Side-chain replacements in a minibinder against a DUF3244 protein

The target was a DUF3244 domain-containing protein from Bacteroides muris, and the sequence used may represent a single domain of it.

Target sequence: MKLLLIVLSALLFSSNLSAKDIKIELTEIKHSTNDRSVFLIPTVIHDGNNLHFVSDVPLANLQILIKDNIGKIISIQEIALLPKQPYSYDIGNLESGTYILELNNGKHKYQGYFEVK

The site consisted mainly of loops, with some adjoining strand residues. A minibinder of 79 residues faced it with two helices.

Starting binder sequence: NNNIPLEGLSPEERAREMARRQRDPQAFARPVNKEVRKRFPVEKAKAAKSGKPLDKDEQVDVYQALFSETYYEMARAAQ

Modelled complex:
Amino acid sequence: MKLLLIVLSALLFSSNLSAKDIKIELTEIKHSTNDRSVFLIPTVIHDGNNLHFVSDVPLANLQILIKDNIGKIISIQEIALLPKQPYSYDIGNLESGTYILELNNGKHKYQGYFEVK
Amino acid sequence: NNNIPLEGLSPEERAREMARRQRDPQAFARPVNKEVRKRFPVEKAKAAKSGKPLDKDEQVDVYQALFSETYYEMARAAQ
């Protein structure tokens, strides 16, 4: 039952994405512990013009860091997320290339990559 | 979002508030953070007085718990 619900939730989420939307895969940067506590990070969607940060639960004090492919800082922001209120960051003016997204919630850091055409 | 009270607003006031929220996505989080910033020092002081001051990870956890609690409290009050 619970595995089916997890799989069904993932399928429903995927079917709600347009063919142009890309979910950014986030990996924890620090491999420091077998931290078993449940912690939530936003889902991040790239739609070609924006990164959309989405969460079903309230998230306080989320630091968003965007770097280019050589590590130059493009943007640093600290936001909060509320359910049903995505935060959108405009990437339409960035030069073509690969970028690094880092998320920091004060305890854990996550990293993902996105492309700008 | 349902977490900021819209109850009691006229249709015109509601439309203006929704337009404001679209222009400033953090507008809905700001009141929640403002209240948490009042409550959080109280919780830190309570822990210190008890002889168990919060470490940095505990501070993150307590702040996040207060943020969630305060959000749902405000959302419920808006019904």
């Amino acid at each position: 039952m619970k595995l089916l619900l997890i799989v069904l939730s993932a399928l429903l989420f995927s079917s709600n994405l347009s063919a142009k939307d890309i979910k950014i895969e986030l990996t924890e940067i620090k491999h420091s512990t077998n931290d078993r506590s449940v912690f939530l990070i936003p889902t991040v969607i790239h739609d070609g013009n924006n990164l959309h940060f989405v969460s079903d639960v309230p998230l306080a004090n989320l630091q968003i860091l965007i770097k280019d492919n050589i590590g130059k800082i493009i943007s640093i922001q600290e936001i909060a997320l509320l359910p049903k209120q995505p935060y959108s960051y405009d990437i339409g003016n960035l030069e073509s290339g690969t970028y690094i997204l880092e998320l920091n919630n004060g305890k854990h850091k996550y990293q993902g990559y996105f492309e700008v055409k | 979002n349902n977490n900021i009270p819209l109850e009691g607003l006229s249709p015109e006031e509601r439309a203006r508030e929704m337009a404001r929220r679209q222009r400033d996505p953090q507008a809905f989080a700001r009141p929640v953070n403002k209240e948490v910033r009042k409550r959080f020092p109280v919780e830190k002081a309570k822990a210190a007085k008890s002889g168990k001051p919060l470490d940095k990870d505990e501070q993150v956890d307590v702040y996040q718990a207060l943020f969630s609690e305060t959000y749902y409290e405000m959302a419920r009050a808006a019904q």

In the starting model, binder helix 1 lay against the target segment from Ile79 to Gln85. Helix 2 crossed the target loop from Pro58 to Asn61, and also reached target Ala80, Leu82, Pro83, Gly106 and Lys107. Nothing was measured: all structures were predicted, and each effect on binding was judged computationally from the modelled interface.

1. The first mutant was P25W/F28L/V60K/Q64W. In the starting binder, Pro25 grazed target Gln85, Pro86 and Tyr87, Phe28 rested on target Gln85, Val60 lay against target Gly106 and Lys107, and Gln64 hydrogen-bonded to the target backbone at Pro58 and Ala60. The mutant ranked far lower, leaving the starting design as the current lead. No reliable binding pose emerged. Tryptophan may have been unable to reproduce the glutamine's hydrogen bonds, and the new lysine may have been repelled by target Lys107, but neither effect was isolated.

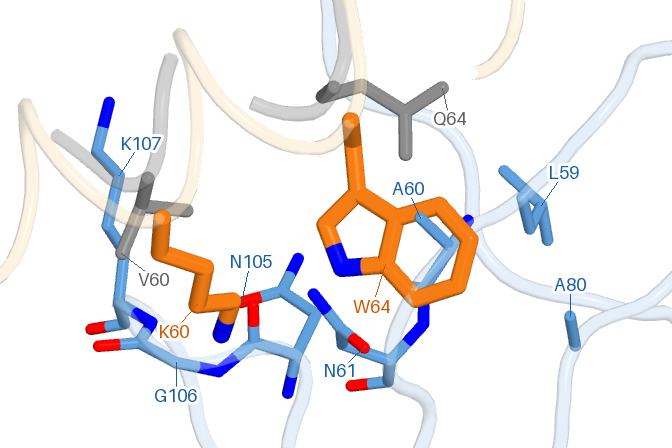
Q64W and V60K, laid onto the earlier pose near target Ala60, Gly106 and Lys107, with old side chains in gray, new ones in orange and target residues in blue. In every panel, a dashed line is a polar contact in that particular model; the text goes by what most predictions agree on, which may be fewer bonds.

2. N33H replaced a helix 1 asparagine that only brushed target Ala80. The predicted effect was positive, and this mutant became the current lead. Binder His33 packed against target Ala60 and hydrogen-bonded to its backbone. Meanwhile, binder Phe28 moved from target Gln85 to Leu82, while binder Ala29 and Tyr63 lost their packing on target Leu82 and Asn61, respectively. The imidazole ring probably helped by offering both a flat surface and a polar nitrogen to a loop that asparagine had not engaged.

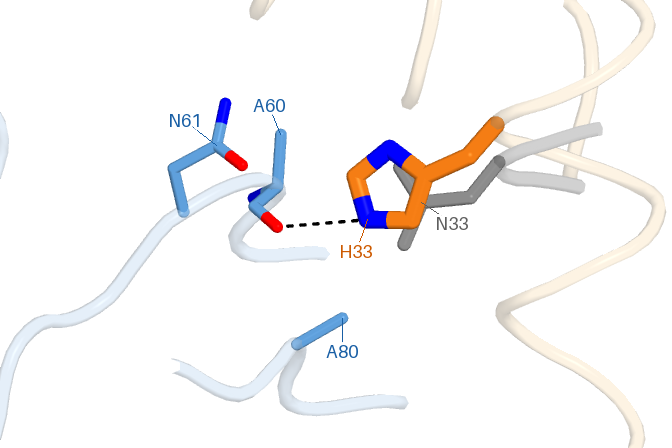
N33H beside target Ala60, Asn61 and Ala80.

3. D61W altered a helix 2 aspartate that lay against target Lys107 and formed a salt bridge with it. Predicted affinity was lower than for the current lead, so the aspartate was kept. The tryptophan touched target Phe39 and Lys107, but binder Asp57 came away from that lysine and binder Phe28 from target Leu82. Added nonpolar surface apparently did not make up for the lost charge pair and the disturbed packing.

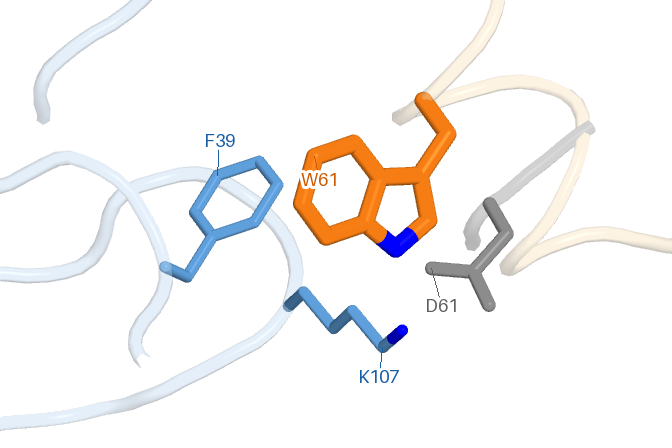
D61W with target Phe39 and Lys107.

4. A15E placed an acidic side chain at a helix 1 position with no persistent target contact. It was predicted to be neutral and was not carried forward. The glutamate likewise stayed clear of the target, which probably explained the result, although binder Phe28 gained contact with target Gln85 and binder Gln64 with target Leu40.

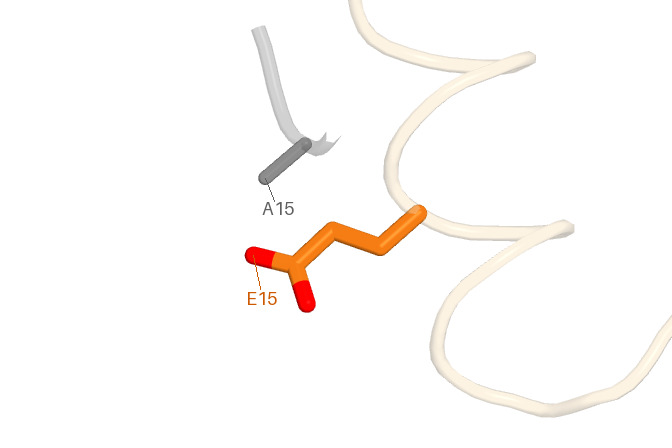
A15E, with the old binder laid onto the new pose and no target residue near enough to draw.

5. H33R/Q64L/Y71R/Y72W involved both helices. Binder His33 had hydrogen-bonded to the target backbone at Ala60, and binder Gln64 at both Pro58 and Ala60. Binder Tyr71 had covered target Pro58, Leu82 and Pro83, with binder Tyr72 also on Pro58. The combination was predicted to be strongly deleterious and was discarded. Because the binder could not be placed with confidence, the cause remained uncertain. Leucine cannot form side-chain hydrogen bonds, however, and arginine seemed a poor match for the nonpolar patch beneath binder Tyr71.

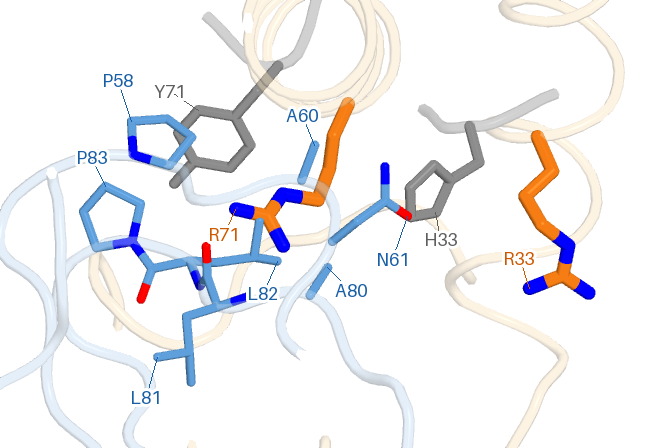
Y71R and H33R, superimposed on the earlier pose, with target Pro58, Ala60, Leu82 and Pro83.

6. The next mutant was F28Q/A29L/D57M/Q64A. Beforehand, binder Phe28 rested on target Leu82, Ala29 skimmed target Ala80 and Leu82, Asp57 met target Lys107, and Gln64 bonded to the target backbone at Pro58 and Ala60. This mutant ranked far below the current lead and was dropped. In a shifted pose, binder Gln28 had no lasting contact, Leu29 touched target Ala80, Met57 touched target Thr33 and Lys107, and Ala64 merely packed against target Pro58. Binder Asp61, Phe67 and Tyr71 all lost some packing. Removal of the Gln64 hydrogen bonds was a plausible cause, though the other replacements may have contributed.

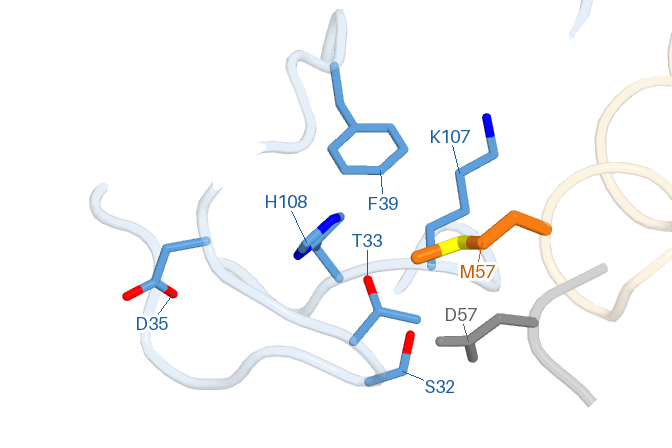
D57M near target Ser32, Thr33, Phe39 and Lys107.

7. Y63L exchanged the helix 2 tyrosine that sat against target Ala60 for leucine. The predicted effect was large and negative, and the tyrosine was retained. Binder Leu63 made no stable target contact, while binder Phe28 gained one with target Gln85. Leucine was probably too short to span the gap that the aromatic ring had filled, although so small a contact change did not fully explain the size of the effect.

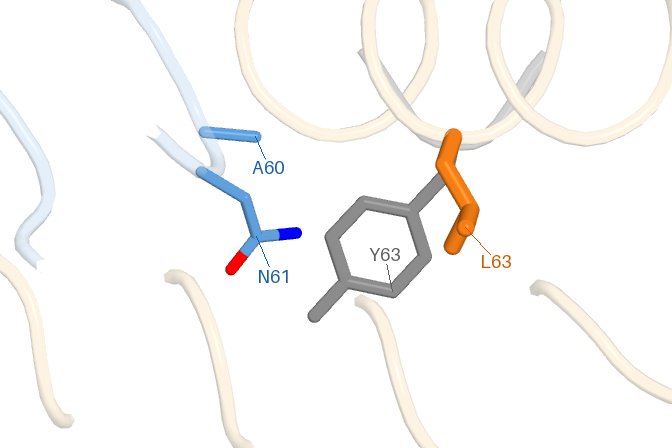
Y63L next to target Ala60 and Asn61.

8. In P25V/H33W/V60A/F67Y, the replaced binder Phe67 had nestled among target Pro58, Leu59, Ala60, Ala80 and Leu82. Binder Pro25 had grazed target Leu82 and Gln85, His33 had bonded to target Ala60, and Val60 had covered target Gly106 and Lys107. Predicted affinity was much lower, and the current lead stood. No dependable pose was obtained. Burying a tyrosine hydroxyl in nonpolar surroundings may have been costly, as may the added bulk at binder position 33.

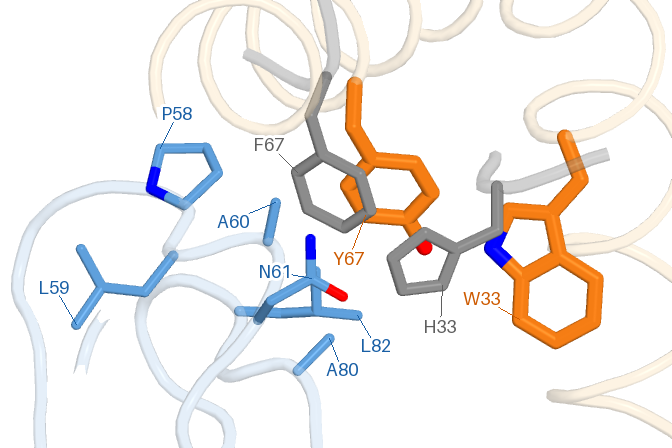
F67Y and H33W, overlaid on the earlier pose, among target Pro58, Leu59, Ala60, Ala80 and Leu82.

9. A29L/P31K/H33Q/D57E changed binder Ala29, which skimmed target Ala80 and Leu82, and binder Pro31, which had no regular contact. It also changed the histidine bonded to target Ala60 and an aspartate beside target Lys107. The mutant ranked about level with the current lead and was not adopted. Binder Leu29 packed against target Ala80 and Leu82, whereas Gln33 only brushed target Ala80 and Glu57 only brushed target Lys107. Binder Gln26 lost its hold on target Ile79 and Ala80, and binder Phe28 left target Leu82. The larger leucine may have offset these losses; in this combination, at least, His33 was dispensable.

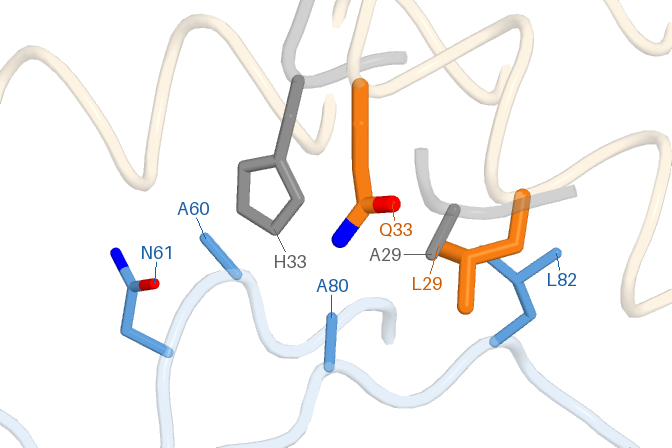
A29L and H33Q with target Ala60, Asn61, Ala80 and Leu82.

10. P53A removed a proline from a binder loop, at a position that did not engage the target. Predicted affinity was essentially unchanged, and the current lead was kept. The alanine also remained off the interface, although binder Pro25 gained packing on target Tyr87 and binder Gln64 on target Leu40. The loop apparently did not depend on the rigidity of proline.

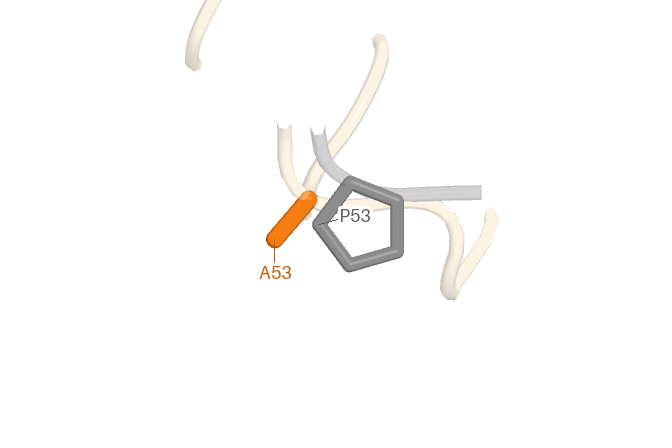
P53A, with no target residue within drawing distance.

11. R23Q took a positive charge from a helix 1 position lacking any consistent target contact. The replacement was predicted to be neutral and was set aside. Glutamine found no partner on the target either, suggesting that this charge mattered little to the modelled interface.

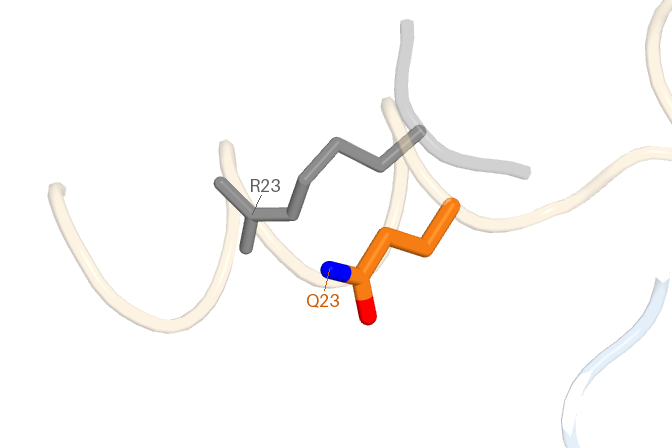
R23Q, with no target residue close enough to be shown.

12. I4V/P25S/P31K/P41A combined a loop replacement with the removal of three prolines from helix 1. Of the original binder residues, only Pro25 reached the target, lightly touching its Leu82 and Gln85. The mutant ranked higher and became the current lead, with N33H retained. Binder Ser25 packed against target Gln85, while the other new residues stayed off the interface. Binder Gln22 now lay on target Tyr87 and hydrogen-bonded to the backbone of target Ser88, and binder Gln26 exchanged target Ile79 for Tyr87. Proline lacks the amide hydrogen needed for helical hydrogen bonding, so a more regular helix may have fitted this target strand better. No single replacement could be credited.

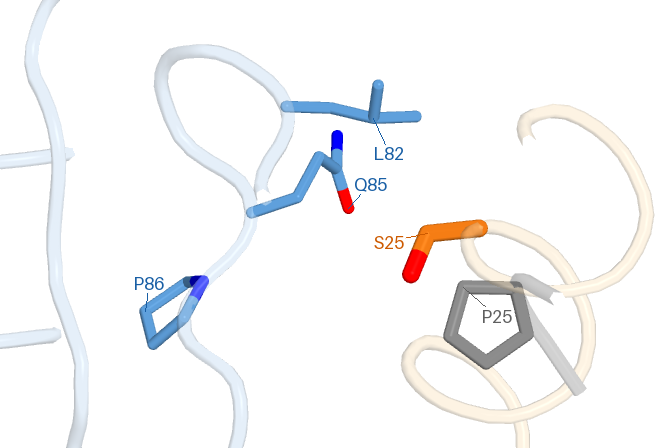
P25S beside target Leu82, Gln85 and Pro86.

13. V60L enlarged the binder side chain lying over target Gly106 and Lys107. The predicted effect was negligible, so valine stayed. Leucine kept the same partners, although binder Asp61 lost its packing against target Lys107. The position seemed to have room for either aliphatic residue.

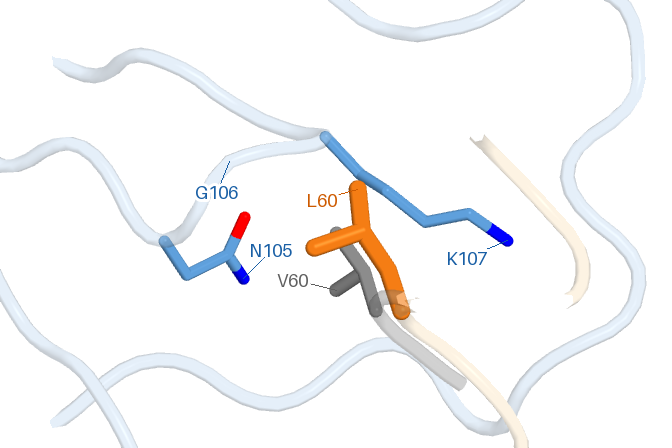
V60L against target Asn105, Gly106 and Lys107.

14. M18L replaced a helix 1 methionine that had no sustained contact with the target. This mutant ranked alongside the current lead and did not displace it. Leucine made no lasting contact either, and the exchange of one helix-compatible nonpolar residue for another presumably disturbed little.

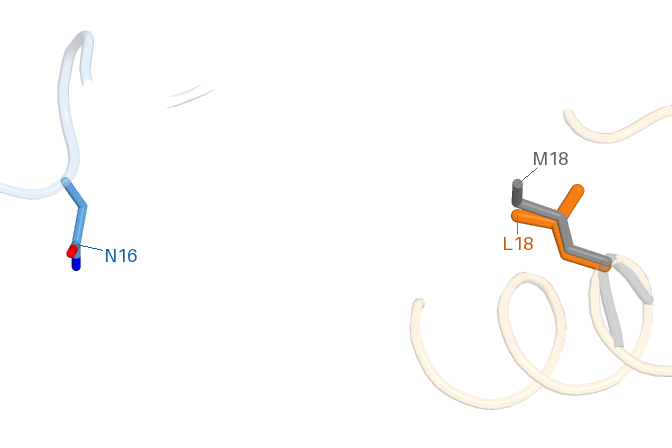
M18L with target Asn16.

15. R14V/D57K/F67W/Y71F altered binder Arg14, which grazed target Asn16, and binder Asp57, which now hydrogen-bonded to target Ser32 and leaned on target Lys107. Binder Phe67 had contacted target Pro58, Leu59, Ala60, Ala80 and Leu82, and binder Tyr71 had covered target Pro58, Leu82 and Pro83. Predicted affinity was far lower, and none of the replacements was kept. The binding pose was too uncertain to assign contacts. Tryptophan may have overfilled the space around binder position 67, and a lysine near target Lys107 may have added repulsion.

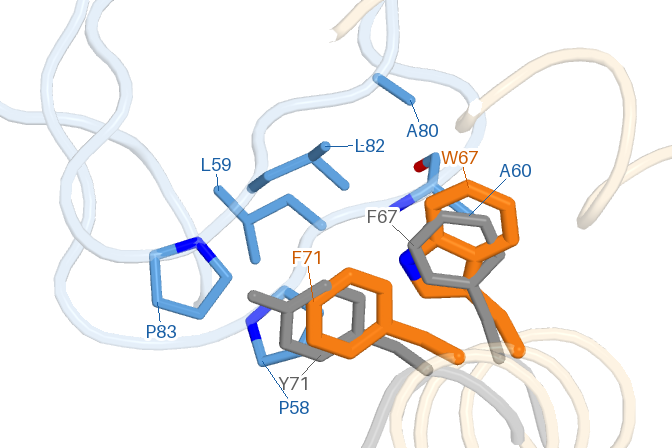
F67W and Y71F with target Pro58, Leu59, Ala60, Leu82 and Pro83.

16. In L6A/D57E/Y71H/Y72R, the binder's loop residue Leu6 had no regular target partner, whereas its Asp57 had engaged target Ser32 and Lys107. Both tyrosines had rested on target Pro58, with Tyr71 extending to target Leu82 and Pro83. The mutant was predicted to be deleterious and was not retained. The pose shifted: binder His71 kept only target Leu82, and binder Ala6, Glu57 and Arg72 had no stable contacts. Helix 1 gained contacts with target Glu78, Ala80 and Leu82, but binder His33 lost its hydrogen bond. Uncovering target Pro58 probably contributed, since proline rings pack well against aromatic faces such as that of tyrosine.

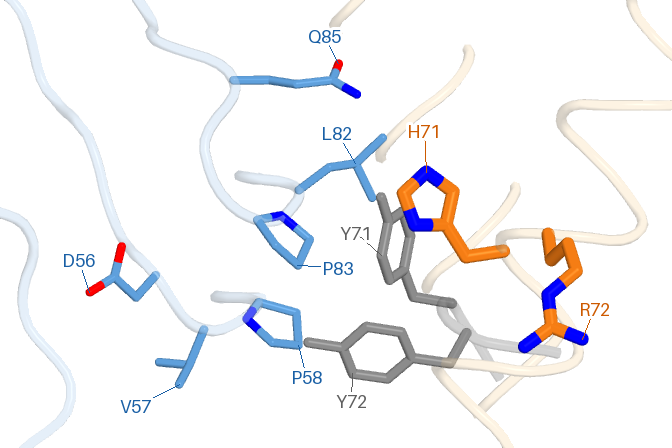
Y71H and Y72R near target Pro58, Leu82 and Pro83.

17. Q26I replaced a binder glutamine that hydrogen-bonded to the backbone of target Ala80 and lay against target Tyr87. Predicted affinity hardly changed, and the current lead remained in place. Isoleucine preserved neither interaction. The glutamine's contacts therefore seemed to contribute little, perhaps because water could satisfy the same polar groups.

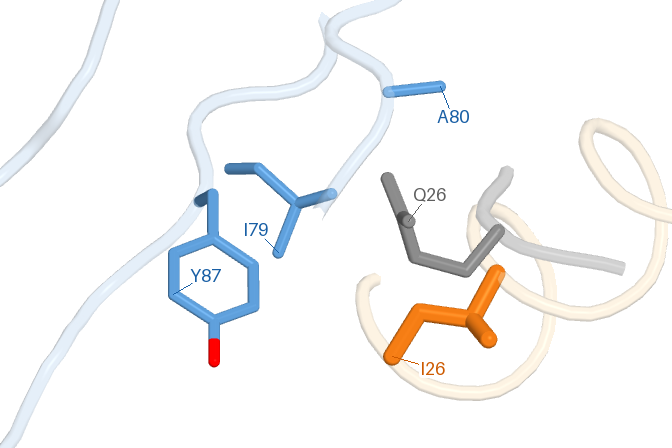
Q26I with target Ile79, Ala80 and Tyr87.

18. Q22M/Y63I/F67H/Y72F changed binder Gln22, which engaged target Tyr87 and Ser88, together with three aromatic residues of helix 2. Binder Tyr63 had rested on target Ala60, binder Tyr72 on target Pro58, and binder Phe67 on both of these as well as target Leu59, Ala80 and Leu82. The predicted effect was strongly negative, and the mutant was discarded. It had no trustworthy pose. Loss of the ring at binder position 63 echoed Y63L, and a polar histidine may have suited position 67 poorly, but the contributions could not be separated.

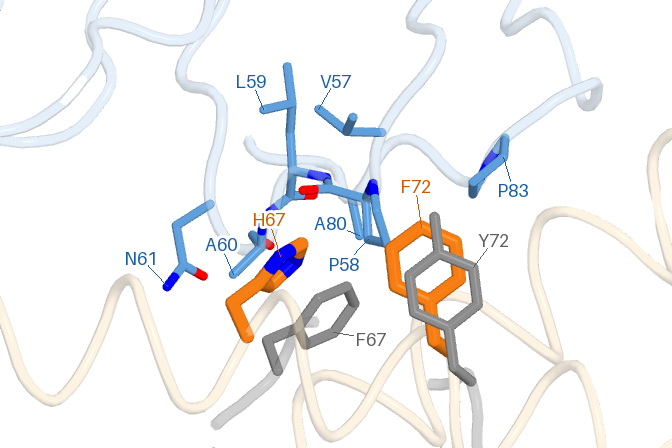
F67H and Y72F, placed on the earlier pose, with target Pro58, Leu59, Ala60 and Ala80.

The best design overall was mutant 12, which carried I4V/P25S/P31K/N33H/P41A relative to the start. It ranked far higher than the starting design, and its interface was predicted with confidence.

Final binder sequence: NNNVPLEGLSPEERAREMARRQRDSQAFARKVHKEVRKRFAVEKAKAAKSGKPLDKDEQVDVYQALFSETYYEMARAAQ

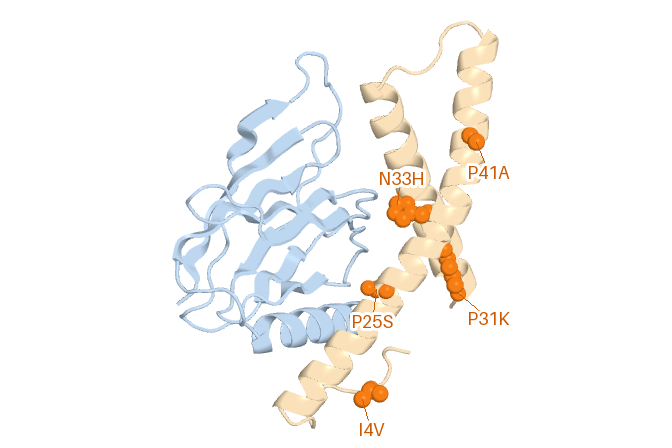
The whole final complex, with the target in pale blue, the binder in pale orange and the side chains that differ from the start as orange spheres.

Taken together, the predictions favored an aromatic face on binder helix 2 over the nonpolar target patch around Pro58, Ala60 and Leu82. The evidence was most direct for binder Tyr63, where leucine alone was strongly deleterious in the model. Binder Phe67, Tyr71 and Tyr72 also appeared worth preserving, as did the Gln64 amide that bonded to the target loop backbone, although these were changed only in combinations. Near target Lys107, the predictions favored an acidic residue at binder position 61 and accepted valine or leucine at position 60.

On binder helix 1, the predictions preferred histidine to asparagine at position 33, opposite target Ala60. They also favored the set of replacements that removed three prolines and brought binder Gln22 against target Tyr87 and Ser88, whereas binder positions 15, 18, 23, 26 and 53 tolerated the replacements tried. The changes they argued against were trading the salt bridge for nonpolar bulk, removing the ring at binder position 63 and, less certainly, removing the amide at position 64 or putting larger or more polar side chains on the target's nonpolar patch.